The target is a fungal cytochrome b5 heme-binding domain-containing protein.

Target sequence: MVPPTTTKPPPKPSAKRGKVMLAPGHGPLDWANLKKSGQDLRGVDTLLRVTPSMLKEHRTRDDAWSAFNGKVYNVTSYLPYHPGGEKELMRVAGRDGSKLFALTHAWVNLDYMLDACLIGFLVPEP

Starting nanobody, numbered sequentially: QVQLVESGGGSVQAGGSLRLSCAASGVIYNINIMGWFRQAPGKQREFVAAIDLISGSTYYADSVKGRFTITRDNAKNTMYLQMDSLKPEDTAVYYCNALSYDGDDYTRDYWGQGTQVTVSS

All structures and changes in binding were predicted by computation, not measured at the bench.

## Mutant 1

The nanobody received aspartate in place of both Tyr59 (CDR2) and Tyr101 (CDR3), and asparagine in place of Asp109 (CDR3). Tyr59 had lain against target Leu47, Lys71, Leu118 and Phe121, Tyr101 against target Asn69, Gly70, Asp96 and Leu122, and Asp109 had formed a salt bridge with target Arg49.

With these changes, the predicted complex was much weaker. No reliable pose emerged, plausibly because two aromatic contacts and a charge pair disappeared together.

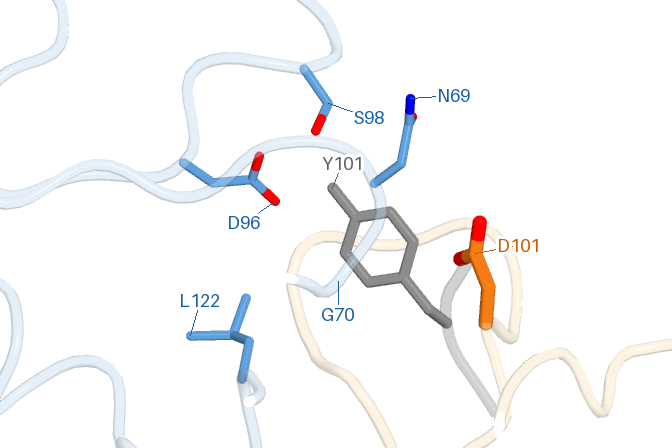
Aspartate (orange) in place of binder Tyr101 (gray), overlaid on the earlier pose, with target Asn69, Gly70, Asp96 and Leu122 (blue). Only one of the repeated predictions is pictured each time, with dashes for its possible hydrogen bonds; the text counts only contacts that most of the models share.

## Mutant 2

Phenylalanine went in place of Ala50 and tyrosine in place of Asp52 in CDR2, with alanine in place of Thr107 in CDR3. The old residues had respectively touched target Phe121, paired with target Lys71, and rested on target Val123 and Pro124.

Modeling suggested that the binder lost much of its affinity. Its placement became uncertain, perhaps through crowding near target Phe121 and loss of the salt bridge.

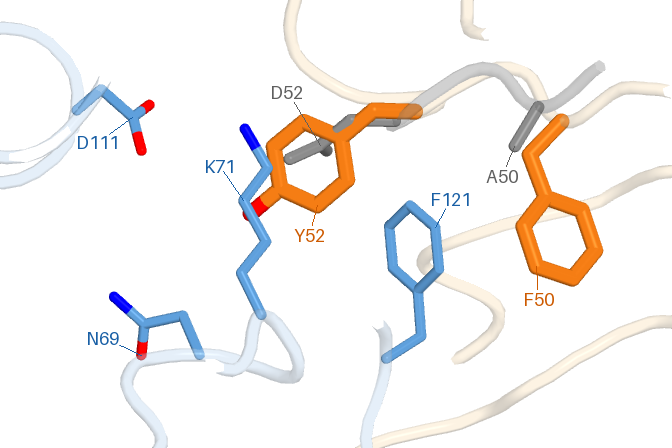
Tyrosine in place of binder Asp52 and phenylalanine in place of Ala50, with target Lys71 and Phe121.

## Mutant 3

This mutant had serine in place of Asn30 (CDR1) and isoleucine in place of both Thr58 (CDR2) and Thr107. Only Thr107 had consistently touched the target, at Val123 and Pro124.

Binding was predicted to improve, and this became the current lead. Ile107 kept both contacts and added target Leu122, while the other two positions stayed unengaged. A larger nonpolar side chain probably suited this hydrophobic stretch, although that change was never tested alone.

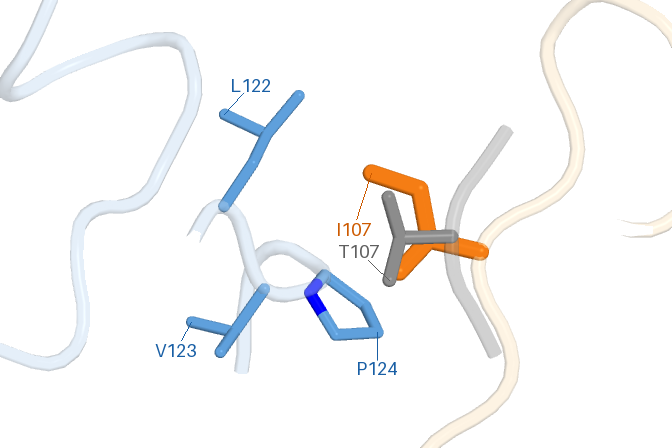
Isoleucine in place of binder Thr107, with target Leu122, Val123 and Pro124.

## Mutant 4

Serine went in place of both Tyr29 (CDR1) and Asp102 (CDR3), asparagine in place of Ser57 (CDR2), and glycine in place of Arg108 (CDR3). Only Ser57 had held a steady contact, a hydrogen bond to target Asp111.

The modeled complex was tighter, and all four changes passed into the current lead. Asn57 merely grazed target Asp111, the other three remained unengaged, and binder Leu99 newly reached target Phe121. CDR3 may have settled differently, but the contacts offered no clear explanation.

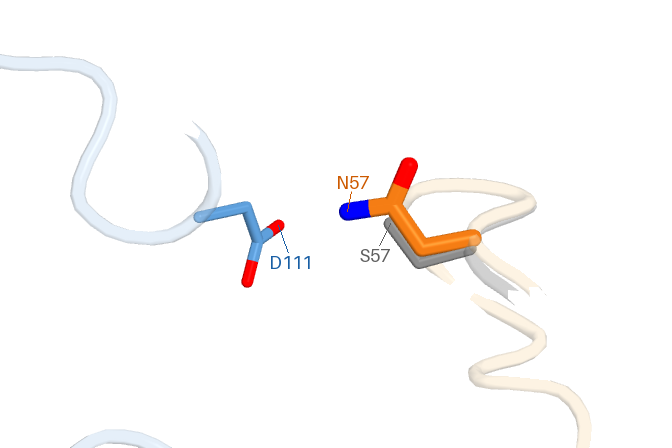
Asparagine in place of binder Ser57, with target Asp111.

## Mutant 5

Serine returned in place of Asn57, with leucine in place of Tyr101 and glutamate in place of Asp109. Asn57 had skimmed target Asp111, Tyr101 had hydrogen-bonded to the backbone of target Gly70 and Leu122, and Asp109 had paired with target Arg49.

Modeling indicated a large loss of affinity, with no dependable pose. Leucine's side chain could not supply those hydrogen bonds, and glutamate may have kept the charge while misplacing it.

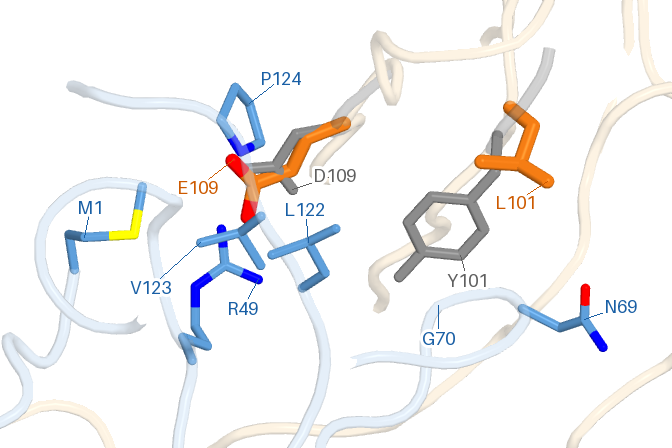
Leucine in place of binder Tyr101 and glutamate in place of Asp109, overlaid on the earlier pose, with target Arg49, Gly70 and Leu122.

## Mutant 6

Lysine went in place of Asn57 and, in CDR3, aspartate in place of Asn97 and tyrosine in place of Asp104. Asn97 had hydrogen-bonded to target Arg49, while Asn57 and Asp104 had brushed target Asp111 and Lys99, respectively.

Predicted binding deteriorated sharply, and the binder could not be placed reliably. The earlier contacts did not explain this, since both new charges looked complementary to their target neighbors.

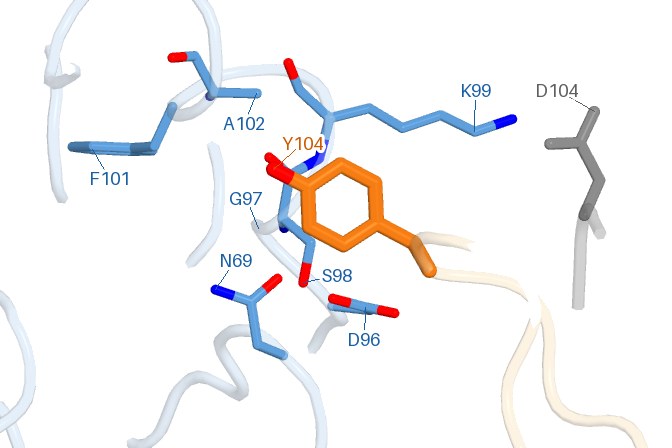
Tyrosine in place of binder Asp104, overlaid on the earlier pose, with target Asp96, Ser98 and Lys99.

## Mutant 7

Arginine went in place of both Asp52 and Asn57, tryptophan in place of Tyr59, and histidine in place of Tyr101. On the target, the first two had met Lys71 and Asp111, Tyr59 had covered Leu47, Leu118 and Phe121, and Tyr101 had held Gly70 and Leu122.

The computed complex was far weaker and its geometry unresolved. Arg52 may have repelled target Lys71, and neither new ring was certain to fit a tyrosine site.

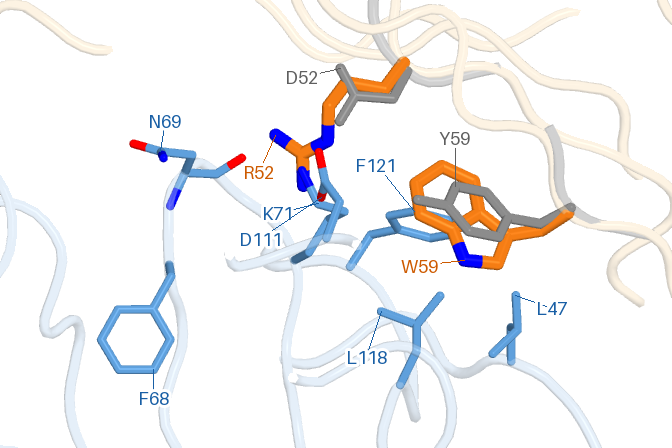
Tryptophan in place of binder Tyr59 and arginine in place of Asp52, overlaid on the earlier pose, with target Leu47, Lys71 and Phe121.

## Mutant 8

Serine went in place of Asn57, threonine in place of both Ile58 and Ile107, and glutamate in place of Asp109. The first two had made little or no contact, whereas Ile107 had spanned target Leu122 to Pro124 and Asp109 had engaged target Arg49 and Pro124.

Modeling suggested a steep drop in affinity, without a trustworthy pose. Three changes restored residues that had allowed docking in the starting design, which cast suspicion on the longer Glu109 without isolating it.

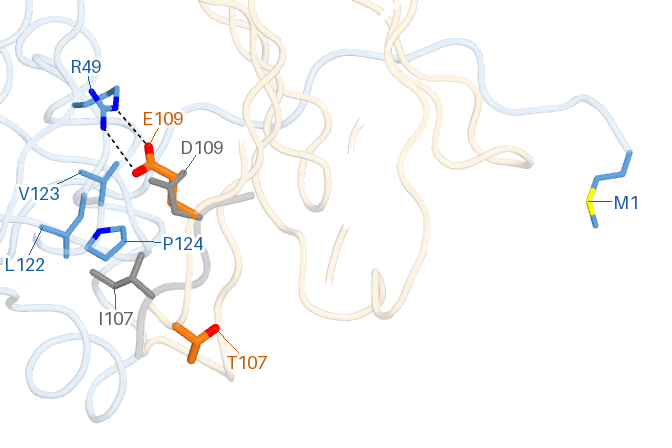
Glutamate in place of binder Asp109 and threonine in place of Ile107, with target Arg49, Val123 and Pro124.

## Mutant 9

Here asparagine stood in place of Asp52, lysine in place of Tyr59, and leucine in place of Tyr101. Their target partners had been Lys71, the hydrophobic patch around Phe121, and the Gly70 and Leu122 backbone, respectively.

Binding was predicted to worsen greatly, and no convincing arrangement appeared. Likely costs included the lost salt bridge and hydrogen bonds, and a charge placed against nonpolar surface.

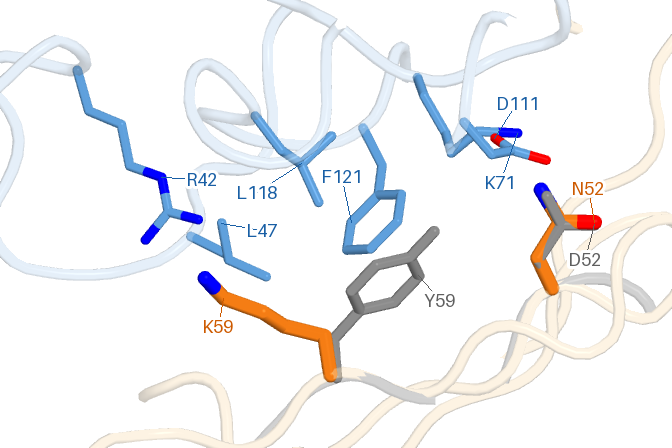
Lysine in place of binder Tyr59 and asparagine in place of Asp52, overlaid on the earlier pose, with target Lys71, Leu118 and Phe121.

## Mutant 10

Proline went in place of Ser55 (CDR2), which had lightly touched target Asp111, and glycine in place of Leu99 (CDR3), which had nestled against target Phe121 and Val123.

The predicted complex was much weaker, with no settled orientation. Glycine probably left a gap against the hydrophobic surface, while proline may have distorted CDR2.

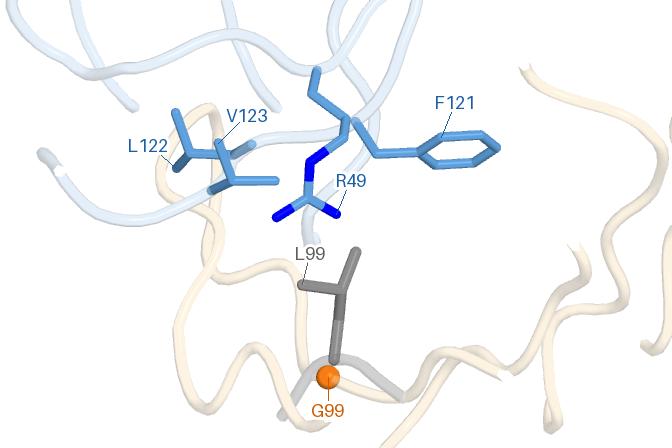
Glycine in place of binder Leu99, overlaid on the earlier pose, with target Phe121 and Val123.

## Mutant 11

Serine went in place of Asn57 and, along CDR3, aspartate in place of Tyr106, threonine in place of Ile107, and leucine in place of Gly108. Only Ile107 had made substantial contact, along target Leu122 to Pro124.

Modeling pointed to a large loss of affinity, and the pose shifted. Ser57 regained its hydrogen bond to target Asp111, Thr107 lost target Leu122, and the other two found no steady partner. The recovered bond apparently could not offset reduced packing or an altered loop.

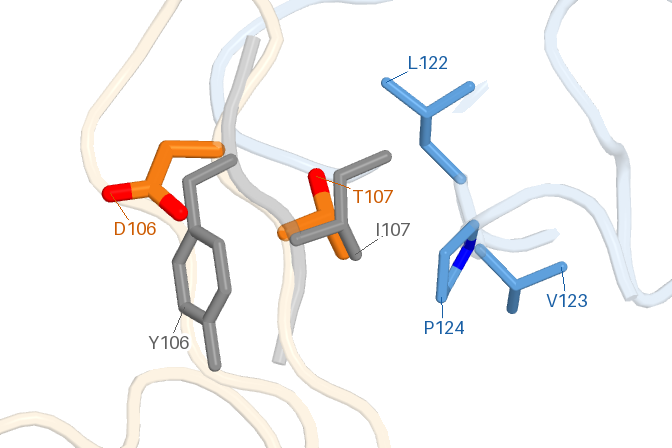
Threonine in place of binder Ile107 and aspartate in place of Tyr106, with target Leu122, Val123 and Pro124.

## Mutant 12

This mutant carried asparagine in place of Asp52, glutamine in place of Asn57, and proline in place of Asp104. Asp52 had paired with target Lys71, while the others had only grazed target Asp111 and Lys99.

Expected binding deteriorated severely, leaving the docking uncertain. Losing the salt bridge was a plausible cause, though proline could also have strained CDR3.

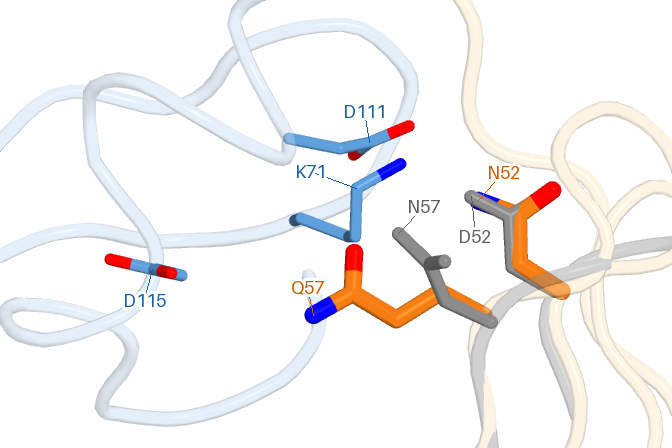
Asparagine in place of binder Asp52 and glutamine in place of Asn57, overlaid on the earlier pose, with target Lys71 and Asp111.

## Mutant 13

In CDR3, serine went in place of Asp104 and glycine in place of Asp105. Asp104 had just reached target Lys99, and Asp105 had no steady partner in the current lead.

The modeled complex was tighter, making this the current lead. Neither new residue held a lasting contact, so the benefit was probably indirect. Asp105 had sat near target Asp96 in the starting design, and shedding negative charge may have eased repulsion or relaxed the loop.

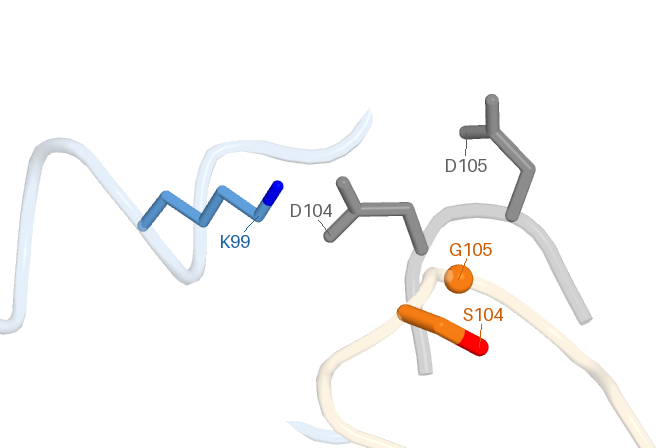
Serine in place of binder Asp104 and glycine in place of Asp105, with target Lys99.

## Mutant 14

Aspartate went in place of Ser55, which had skimmed target Lys71 and Asp111, and tryptophan in place of Ile107, which had lain along target Leu122 to Pro124.

Modeling suggested that much of the affinity was lost, and no credible pose remained. Tryptophan may have been too bulky, or the new aspartate may have repelled target Asp111.

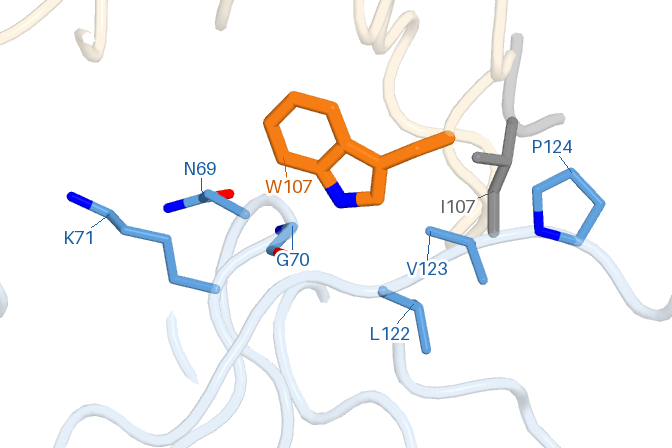
Tryptophan in place of binder Ile107, overlaid on the earlier pose, with target Leu122, Val123 and Pro124.

## Mutant 15

Glutamate went in place of Ala50, alanine in place of Ser55, and serine in place of Asp109. Ala50 had touched target Phe121, Ser55 had made only glancing contacts, and Asp109 had paired with target Arg49.

Predicted binding fell steeply, with no well-defined complex. Burying a charge against target Phe121 and removing the salt bridge were both likely penalties.

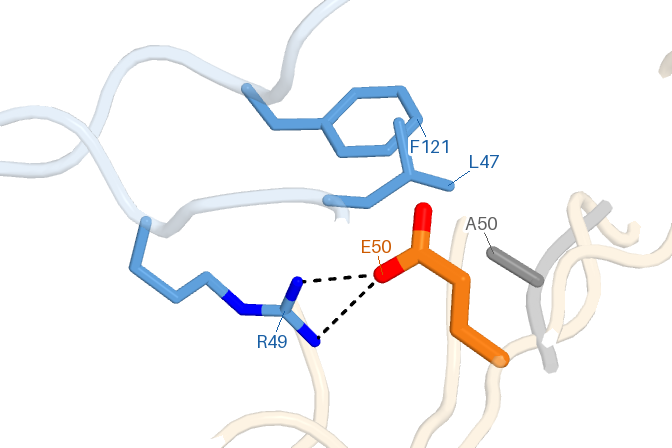
Glutamate in place of binder Ala50, with target Leu47, Arg49 and Phe121.

## What the predictions favor

Mutant 13, which also carried the changes of mutants 3 and 4, was the best overall, with a confidently modeled interface and far better predicted binding than the start.

Final sequence: QVQLVESGGGSVQAGGSLRLSCAASGVISSINIMGWFRQAPGKQREFVAAIDLISGNIYYADSVKGRFTITRDNAKNTMYLQMDSLKPEDTAVYYCNALSYSGSGYIGDYWGQGTQVTVSS

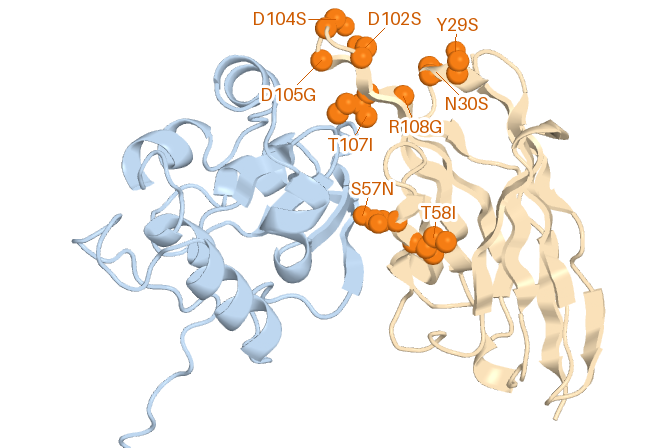
The final complex, with the target pale blue, the binder pale orange and side chains differing from the start as orange spheres.

Because changes always came in groups, preferences at single positions remained inferences. The predictions favored close-fitting nonpolar cover for target Phe121, supplied by binder Ile33, a small Ala50, Tyr59 and Leu99, with framework Phe47 on target Leu47. Along target Leu122 to Pro124, they favored a medium-sized aliphatic residue, binder Ile107.

Polar anchors surrounded this core. Binder Asp52 paired with target Lys71, and binder Tyr101 bonded to the backbone of target Gly70 and Leu122. Binder Asp109 and Asn97 held target Arg49, flanked by framework Phe37 and Trp111. At CDR3 positions 102, 104, 105 and 108, small uncharged residues accompanied predicted gains without steady target contact.

The predictions argued against combinations that replaced either interface tyrosine or either anchoring aspartate, even conservatively, put bulk or charge at binder position 50, stripped the side chain from Leu99, or put threonine or tryptophan in place of Ile107.